# Side-chain swaps in a minibinder against a GNAT family acetyltransferase

The target was a GNAT family acetyltransferase from Gammaproteobacteria.

Target sequence: MEIVEAQHTDFELFFSYLKDQLSENGAGDVPLFQPLPKGQCDVSQELKLRFLQGNEVDQSDAAWRKLWLAKDESGRIKGHIDLRRHGDDSCLHRVLLGMGVHHSCRKQGVGSKLIEVVSQFCTTSQTIDWIDLCVLSDNLPALNLYLKNGFVVIGEVTDQYRIDGESISETMMAKPIHQIHKSQAVT

Starting binder sequence: GYSFEEEYRPLFESIARRYPGTREYRQFLRLYRRYEPAFRRGMTRRETRQFFSELYRILPARKFDF

Predicted complex (target, then binder):
Amino acid sequence: MEIVEAQHTDFELFFSYLKDQLSENGAGDVPLFQPLPKGQCDVSQELKLRFLQGNEVDQSDAAWRKLWLAKDESGRIKGHIDLRRHGDDSCLHRVLLGMGVHHSCRKQGVGSKLIEVVSQFCTTSQTIDWIDLCVLSDNLPALNLYLKNGFVVIGEVTDQYRIDGESISETMMAKPIHQIHKSQAVT
Amino acid sequence: GYSFEEEYRPLFESIARRYPGTREYRQFLRLYRRYEPAFRRGMTRRETRQFFSELYRILPARKFDF
């Protein structure tokens, strides 16, 4: 299993991978991981454009979105993680995380490896101090993965969504990357 | 017809449906109007990047868009 930065030639395969992942959203014993009705598996042109255009710009750009892929030895995509800007220009020190792991690779440490790679990217950048994410509160496997990897819960919005007649809560989490100290501020 | 507009029509329709009557929608309409000549001519790579940079300043990334 290799974690790589996505190249422009990877995006068509990535969108096919996302469609396959969405087909599992809330299917059988799989908890909802996207706040979408069961059976909505189409990857919208809007989402495709966010990935494609976000990959073409600098990190300070509002459109910025960076994608990493977990690939098996055959080059098949088995997981992903992305970082994107959220908030306004006063929030450039924070990024928003999205990720997923193919069910065939769960409990093999792929999720933790993906988080480690983007944590190191943020550390190296020296401009990103926090990684933020949202997780649907009943998605316990994802919640536990994030807790194990240094994310802390910062809040919950009860009854945030009504999906297929069910009330769905949202948990907000954040991971600190850098501590800001006076001795590190040279201005 | 404008080929860029036709190619990205689902994006425009999604924005209109999701943000009707909002400040964000009005800002989007002003942005679209500024770029209308470029849409008709066929946008350059630089113009496309700038358009999406401005668009996503108005409509920041969603919490669950992956």

All structures and binding outcomes here were predicted computationally, not measured.

## Helix 3 and the C-terminal loop

The binder variant Y56W + R62H ranked far worse than the starting design, which remained the parent. Trp56 kept the tyrosine's packing against target Arg50 and Ala63 and also reached Glu46. In the loop, His62 retained a backbone hydrogen bond to target Arg84 but lacked the arginine's salt bridge to Glu46. Either the bulkier ring or the missing charge pair could have been responsible.

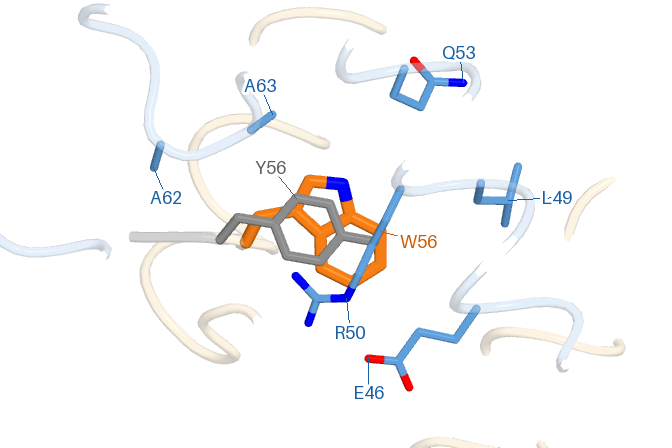
Y56W near target Glu46, Arg50 and Ala63, with the old side chain gray, the new one orange and target residues blue. Dashes in these pictures mark polar contacts in a single prediction; some don't hold up in repeat predictions, and the text doesn't count them.

## Helix 1 and its flanking loops

P10Y + L11M ranked worse and was dropped. Tyr10 still lay against target Gln45, and Met11 against Glu46 and Leu49. Elsewhere, some contacts formed, but binder Ser53, Arg57 and Arg62 lost polar links to target Asp61, Asp89 and Glu46, respectively, suggesting a less favorable seating.

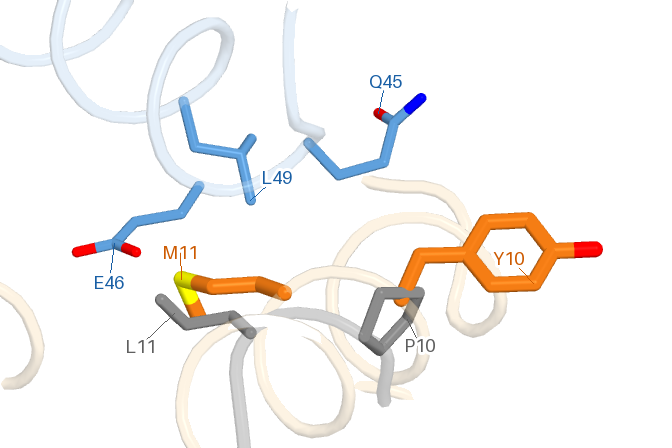
P10Y + L11M beside target Gln45, Glu46 and Leu49.

E7D + P20G ranked better and became the parent. Binder Glu7 had made no steady contact, whereas the shorter Asp7 hydrogen-bonded to target Gln45. Binder Tyr2 also engaged target Leu49 and Gln53. Firmer anchoring of the N-terminus was a plausible cause, although position 20, which had no steady contact either way, may have contributed indirectly.

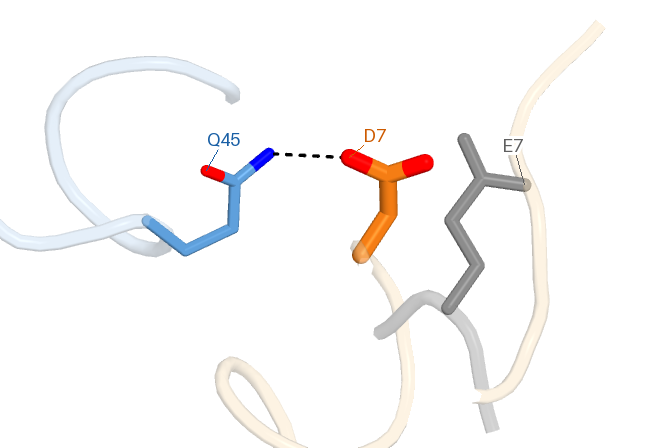
E7D beside target Gln45.

## The terminal loops and helix 3

Y2L + Y56F + F66L ranked better, and all three swaps were carried forward. Leu2 kept contact with target Leu49 but not Gln53. Phe56 packed against target Arg50 and Ala63 as the tyrosine had, so the hydroxyl appeared dispensable. Leu66 held on to target Leu22 and Gln34, only part of the surface the phenylalanine had covered. The contacts thinned and did not explain the gain.

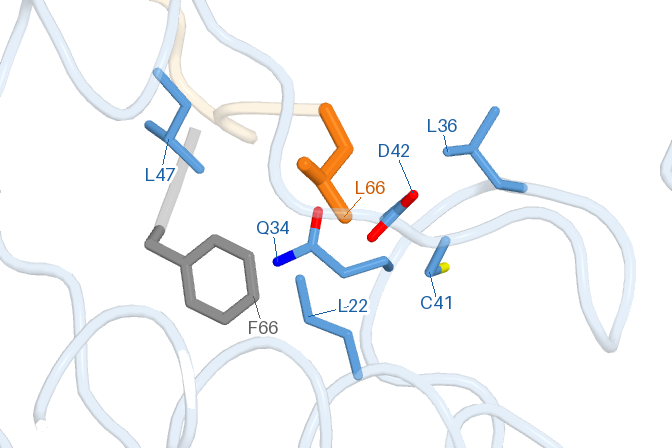
F66L near target Leu22, Gln34 and Leu47, with the old binder superimposed on the new pose.

With E6K, the ranking was essentially unchanged, and the parent was retained. Both Glu6 and Lys6 only grazed target Gln45, which probably explained why reversing the charge mattered so little.

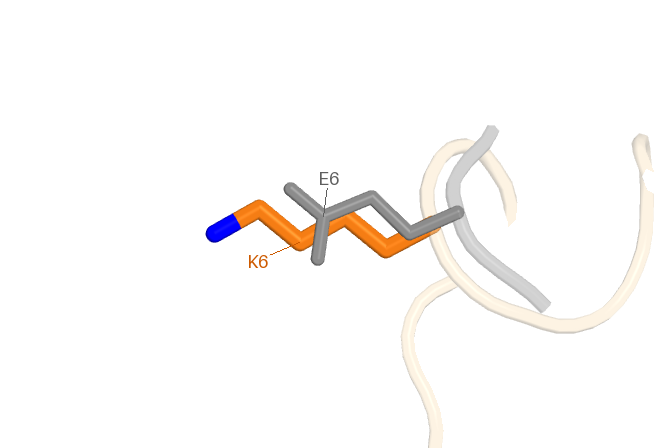
E6K, with no target residue near enough to be drawn.

L2V + L59F ranked worse and was set aside. The shorter Val2 no longer reached target Leu49, and binder Leu11 lost that contact too. Phe59 made only the backbone hydrogen bond to target Arg50 that leucine had made. Poorer cover of the hydrophobic Leu49 was a possible cause.

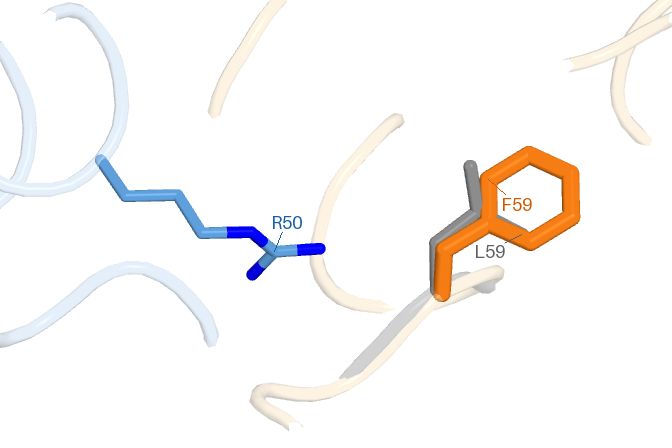
L59F beside target Arg50.

## The face of helix 3

S53Y + F56Y + R57N ranked far worse than the parent. Tyr53 replaced the serine's hydrogen bond to target Asp61 with packing on Asp61 and Ala62, and Tyr56 added Ala62 to the phenylalanine's contacts. Neutral Asn57 escaped the nearby positive charge of target Arg85 but gave up the salt bridge to Asp89. Extra packing apparently did not compensate for the lost polar pairs.

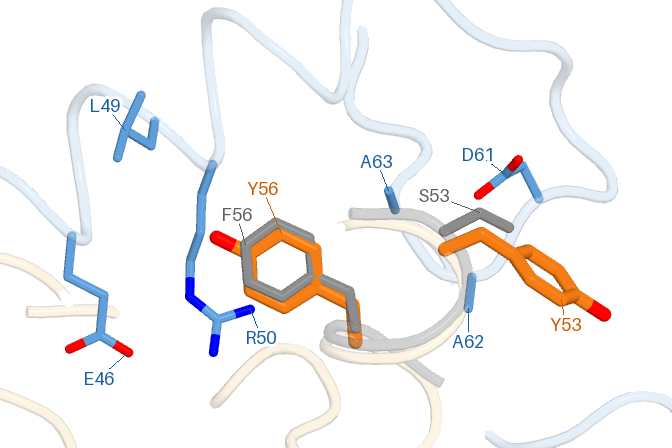
S53Y and F56Y near target Arg50, Asp61, Ala62 and Ala63.

F56W alone also ranked far worse and was discarded. As before, tryptophan packed on target Arg50 and Ala63 and extended to Glu46. This variant isolated the swap, and suggested that the site accommodated a six-membered ring better than the larger indole.

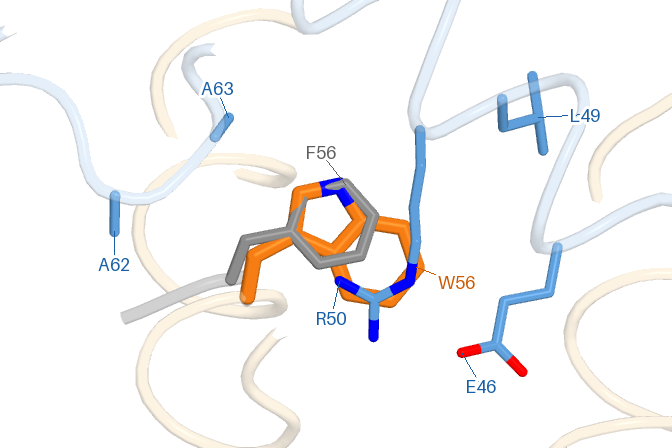
F56W among target Glu46, Leu49, Arg50, Ala62 and Ala63.

## The C-terminal loop and helix 1

D65E ranked about level with the parent and was not adopted. Glu65 preserved the aspartate's salt bridge to target Arg65 while losing its packing on Leu47. The longer acid appeared to serve equally well on this arginine-rich surface.

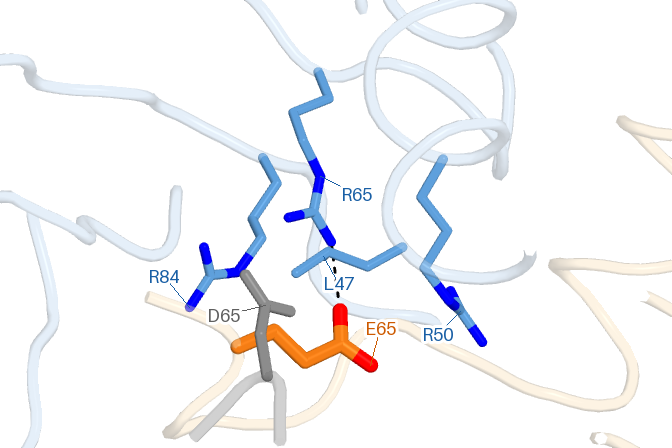
D65E near target Leu47, Arg50, Arg65 and Arg84.

L11F + D65T ranked far worse, leaving the parent in place. Phe11 added target Gln45 to the leucine's contacts, while binder Ser14 lost its hydrogen bond to Glu46. Thr65 gave up the salt bridge to target Arg65 and instead contacted Gln34, Arg84 and Gly98, and binder Lys63 lost its salt bridge to Glu170. Crowding on helix 1 and rearrangement of the loop were both possible causes.

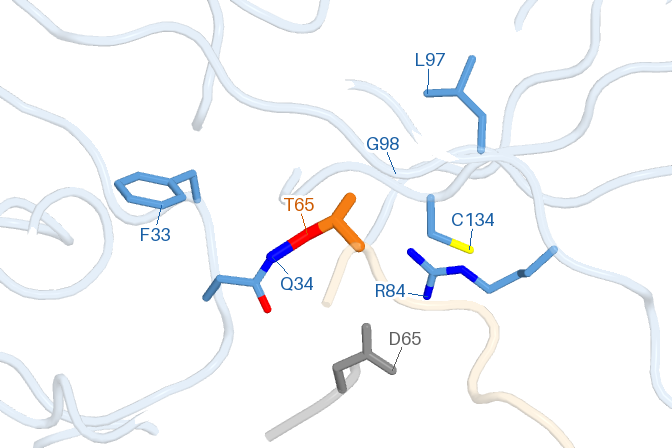
D65T near target Gln34, Arg84 and Gly98, with the old binder superimposed on the new pose.

K63P + F64G ranked better and gave the next parent. Lys63 had paired with target Glu170 and packed on Cys134, whereas Pro63 lay against His86, Leu96 and Cys134. Gly64 gave up the phenylalanine's broad packing, which had included target Pro35, Val135 and Leu136. Binder Asp65 lost its salt bridge, but Leu66 gained packing on target Leu47 and a backbone hydrogen bond to Arg65. A rigid proline beside a flexible glycine may have let the loop settle more comfortably.

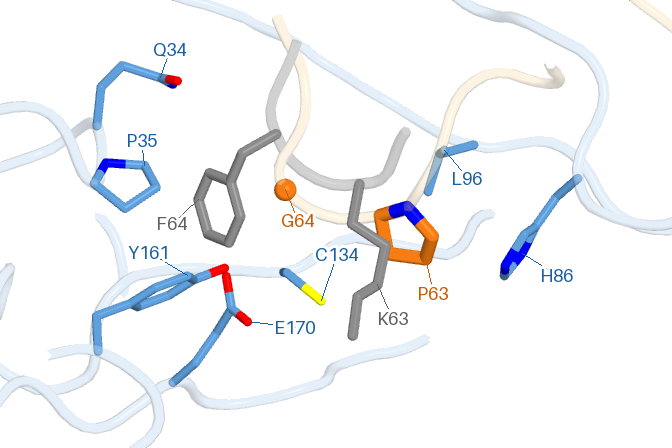
K63P + F64G near target Pro35, His86, Leu96, Cys134 and Glu170.

## Helix 3 and the loop beyond it

F52H + F56D ranked far worse and was not kept. His52 still met target Leu49 and Gln53, though with a more polar ring. Asp56 formed a salt bridge to target Arg50, where phenylalanine had packed. The result suggested that this patch favored nonpolar cover over charge pairing.

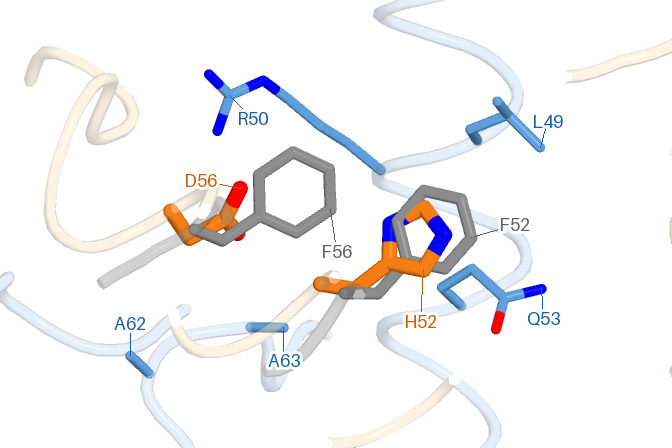
F52H + F56D near target Leu49, Arg50, Gln53 and Ala63.

T48S + L59I + L66E likewise ranked far worse than the parent. Ser48, like threonine, hardly met target Gln53, and Ile59 preserved the backbone hydrogen bond to Arg50. The clearest change was at binder position 66, where glutamate lost the leucine's packing on target Leu22, Gln34 and Leu47 and its backbone bonds to Arg65 and Arg84. A charge was probably ill suited to this leucine-lined site.

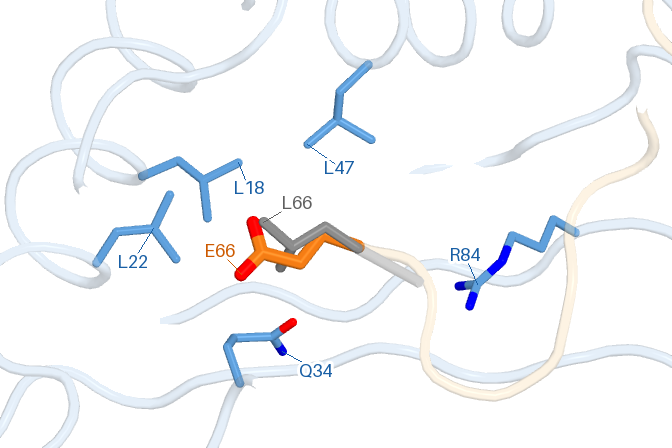
L66E near target Leu18, Leu22, Gln34, Leu47 and Arg84.

## Helix 2

F39M ranked better and was carried forward. Neither side chain made steady contact with the target. However, binder Tyr19 gained a hydrogen bond to target Glu46, Ser14 switched to that residue's backbone, and Asp7 added a backbone bond to Gln45. The swap may have altered packing within the binder and so repositioned helix 1.

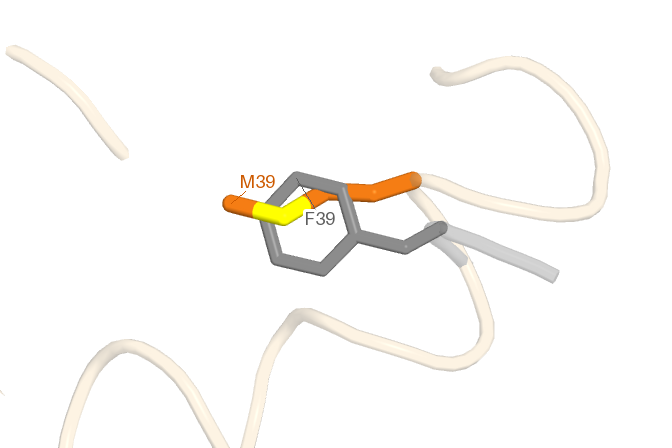
F39M, with no target residue near enough to be drawn.

## Helices 1 and 3 and the C-terminus

P10D + F52Y + L66F ranked far worse and was dropped. Asp10 and Tyr52 kept their predecessors' target partners, Gln45 for the former and Leu49 and Gln53 for the latter. Phe66 reached beyond the leucine to target Leu18, Phe33 and His80, but lost the backbone bonds to Arg65 and Arg84. Those losses, or the added polarity at binder positions 10 and 52, may have outweighed the wider packing.

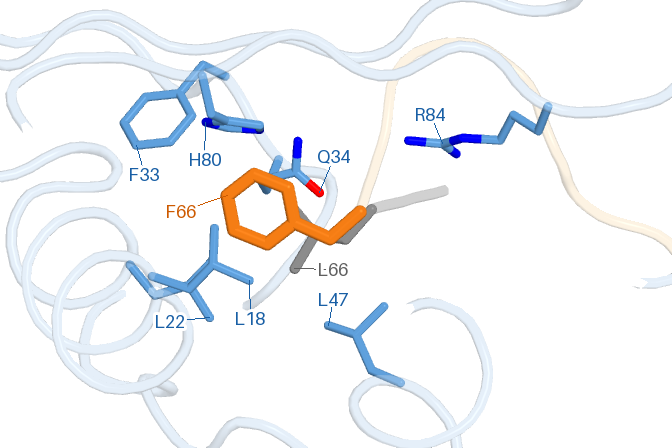
L66F among target Leu18, Leu22, Phe33, Gln34, Leu47 and His80.

## What the target favored

The best design carried Y2L + E7D + P20G + F39M + Y56F + K63P + F64G + F66L. It ranked far better than the start, with a confidently predicted interface.

Final binder sequence: GLSFEEDYRPLFESIARRYGGTREYRQFLRLYRRYEPAMRRGMTRRETRQFFSELFRILPARPGDL

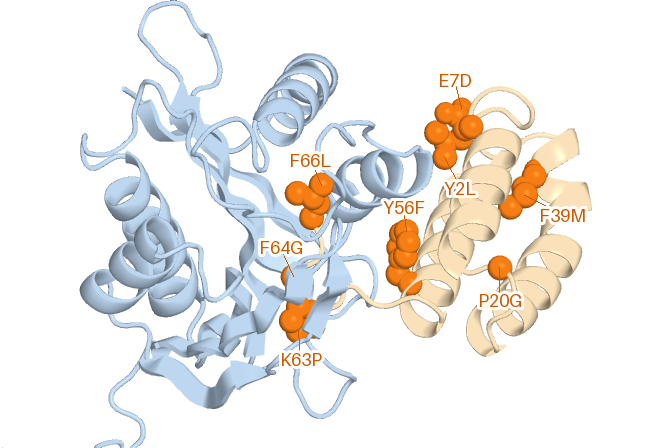
The final complex, with the target pale blue, the binder pale orange and changed side chains as orange spheres.

Along the target helix spanning Gln45 to Gln53, the predictions favored nonpolar packing from binder Leu2, Pro10, Leu11, Phe52 and Phe56. Polar partners for target Gln45 and Glu46 came from binder Asp7, Ser14, Arg18 and Tyr19. Further along, the preferred designs kept binder Ser53 and Arg57 paired with target Asp61 and Asp89.

In the binder's C-terminal loop, the predictions favored Pro63 against target Leu96 and Cys134, followed by Gly64 and an acid at position 65. Leu66 supplied a medium-sized hydrophobic side chain for target Leu22 and Leu47. Away from the interface, the binder ranked better with methionine at position 39.

The clearest residue to avoid was tryptophan at binder position 56. The predictions also disfavored variants with acids at 56 or 66, larger residues at 11, or more polar rings at 52, although these swaps were tested only in combination. More contacts alone did not reliably improve predicted binding.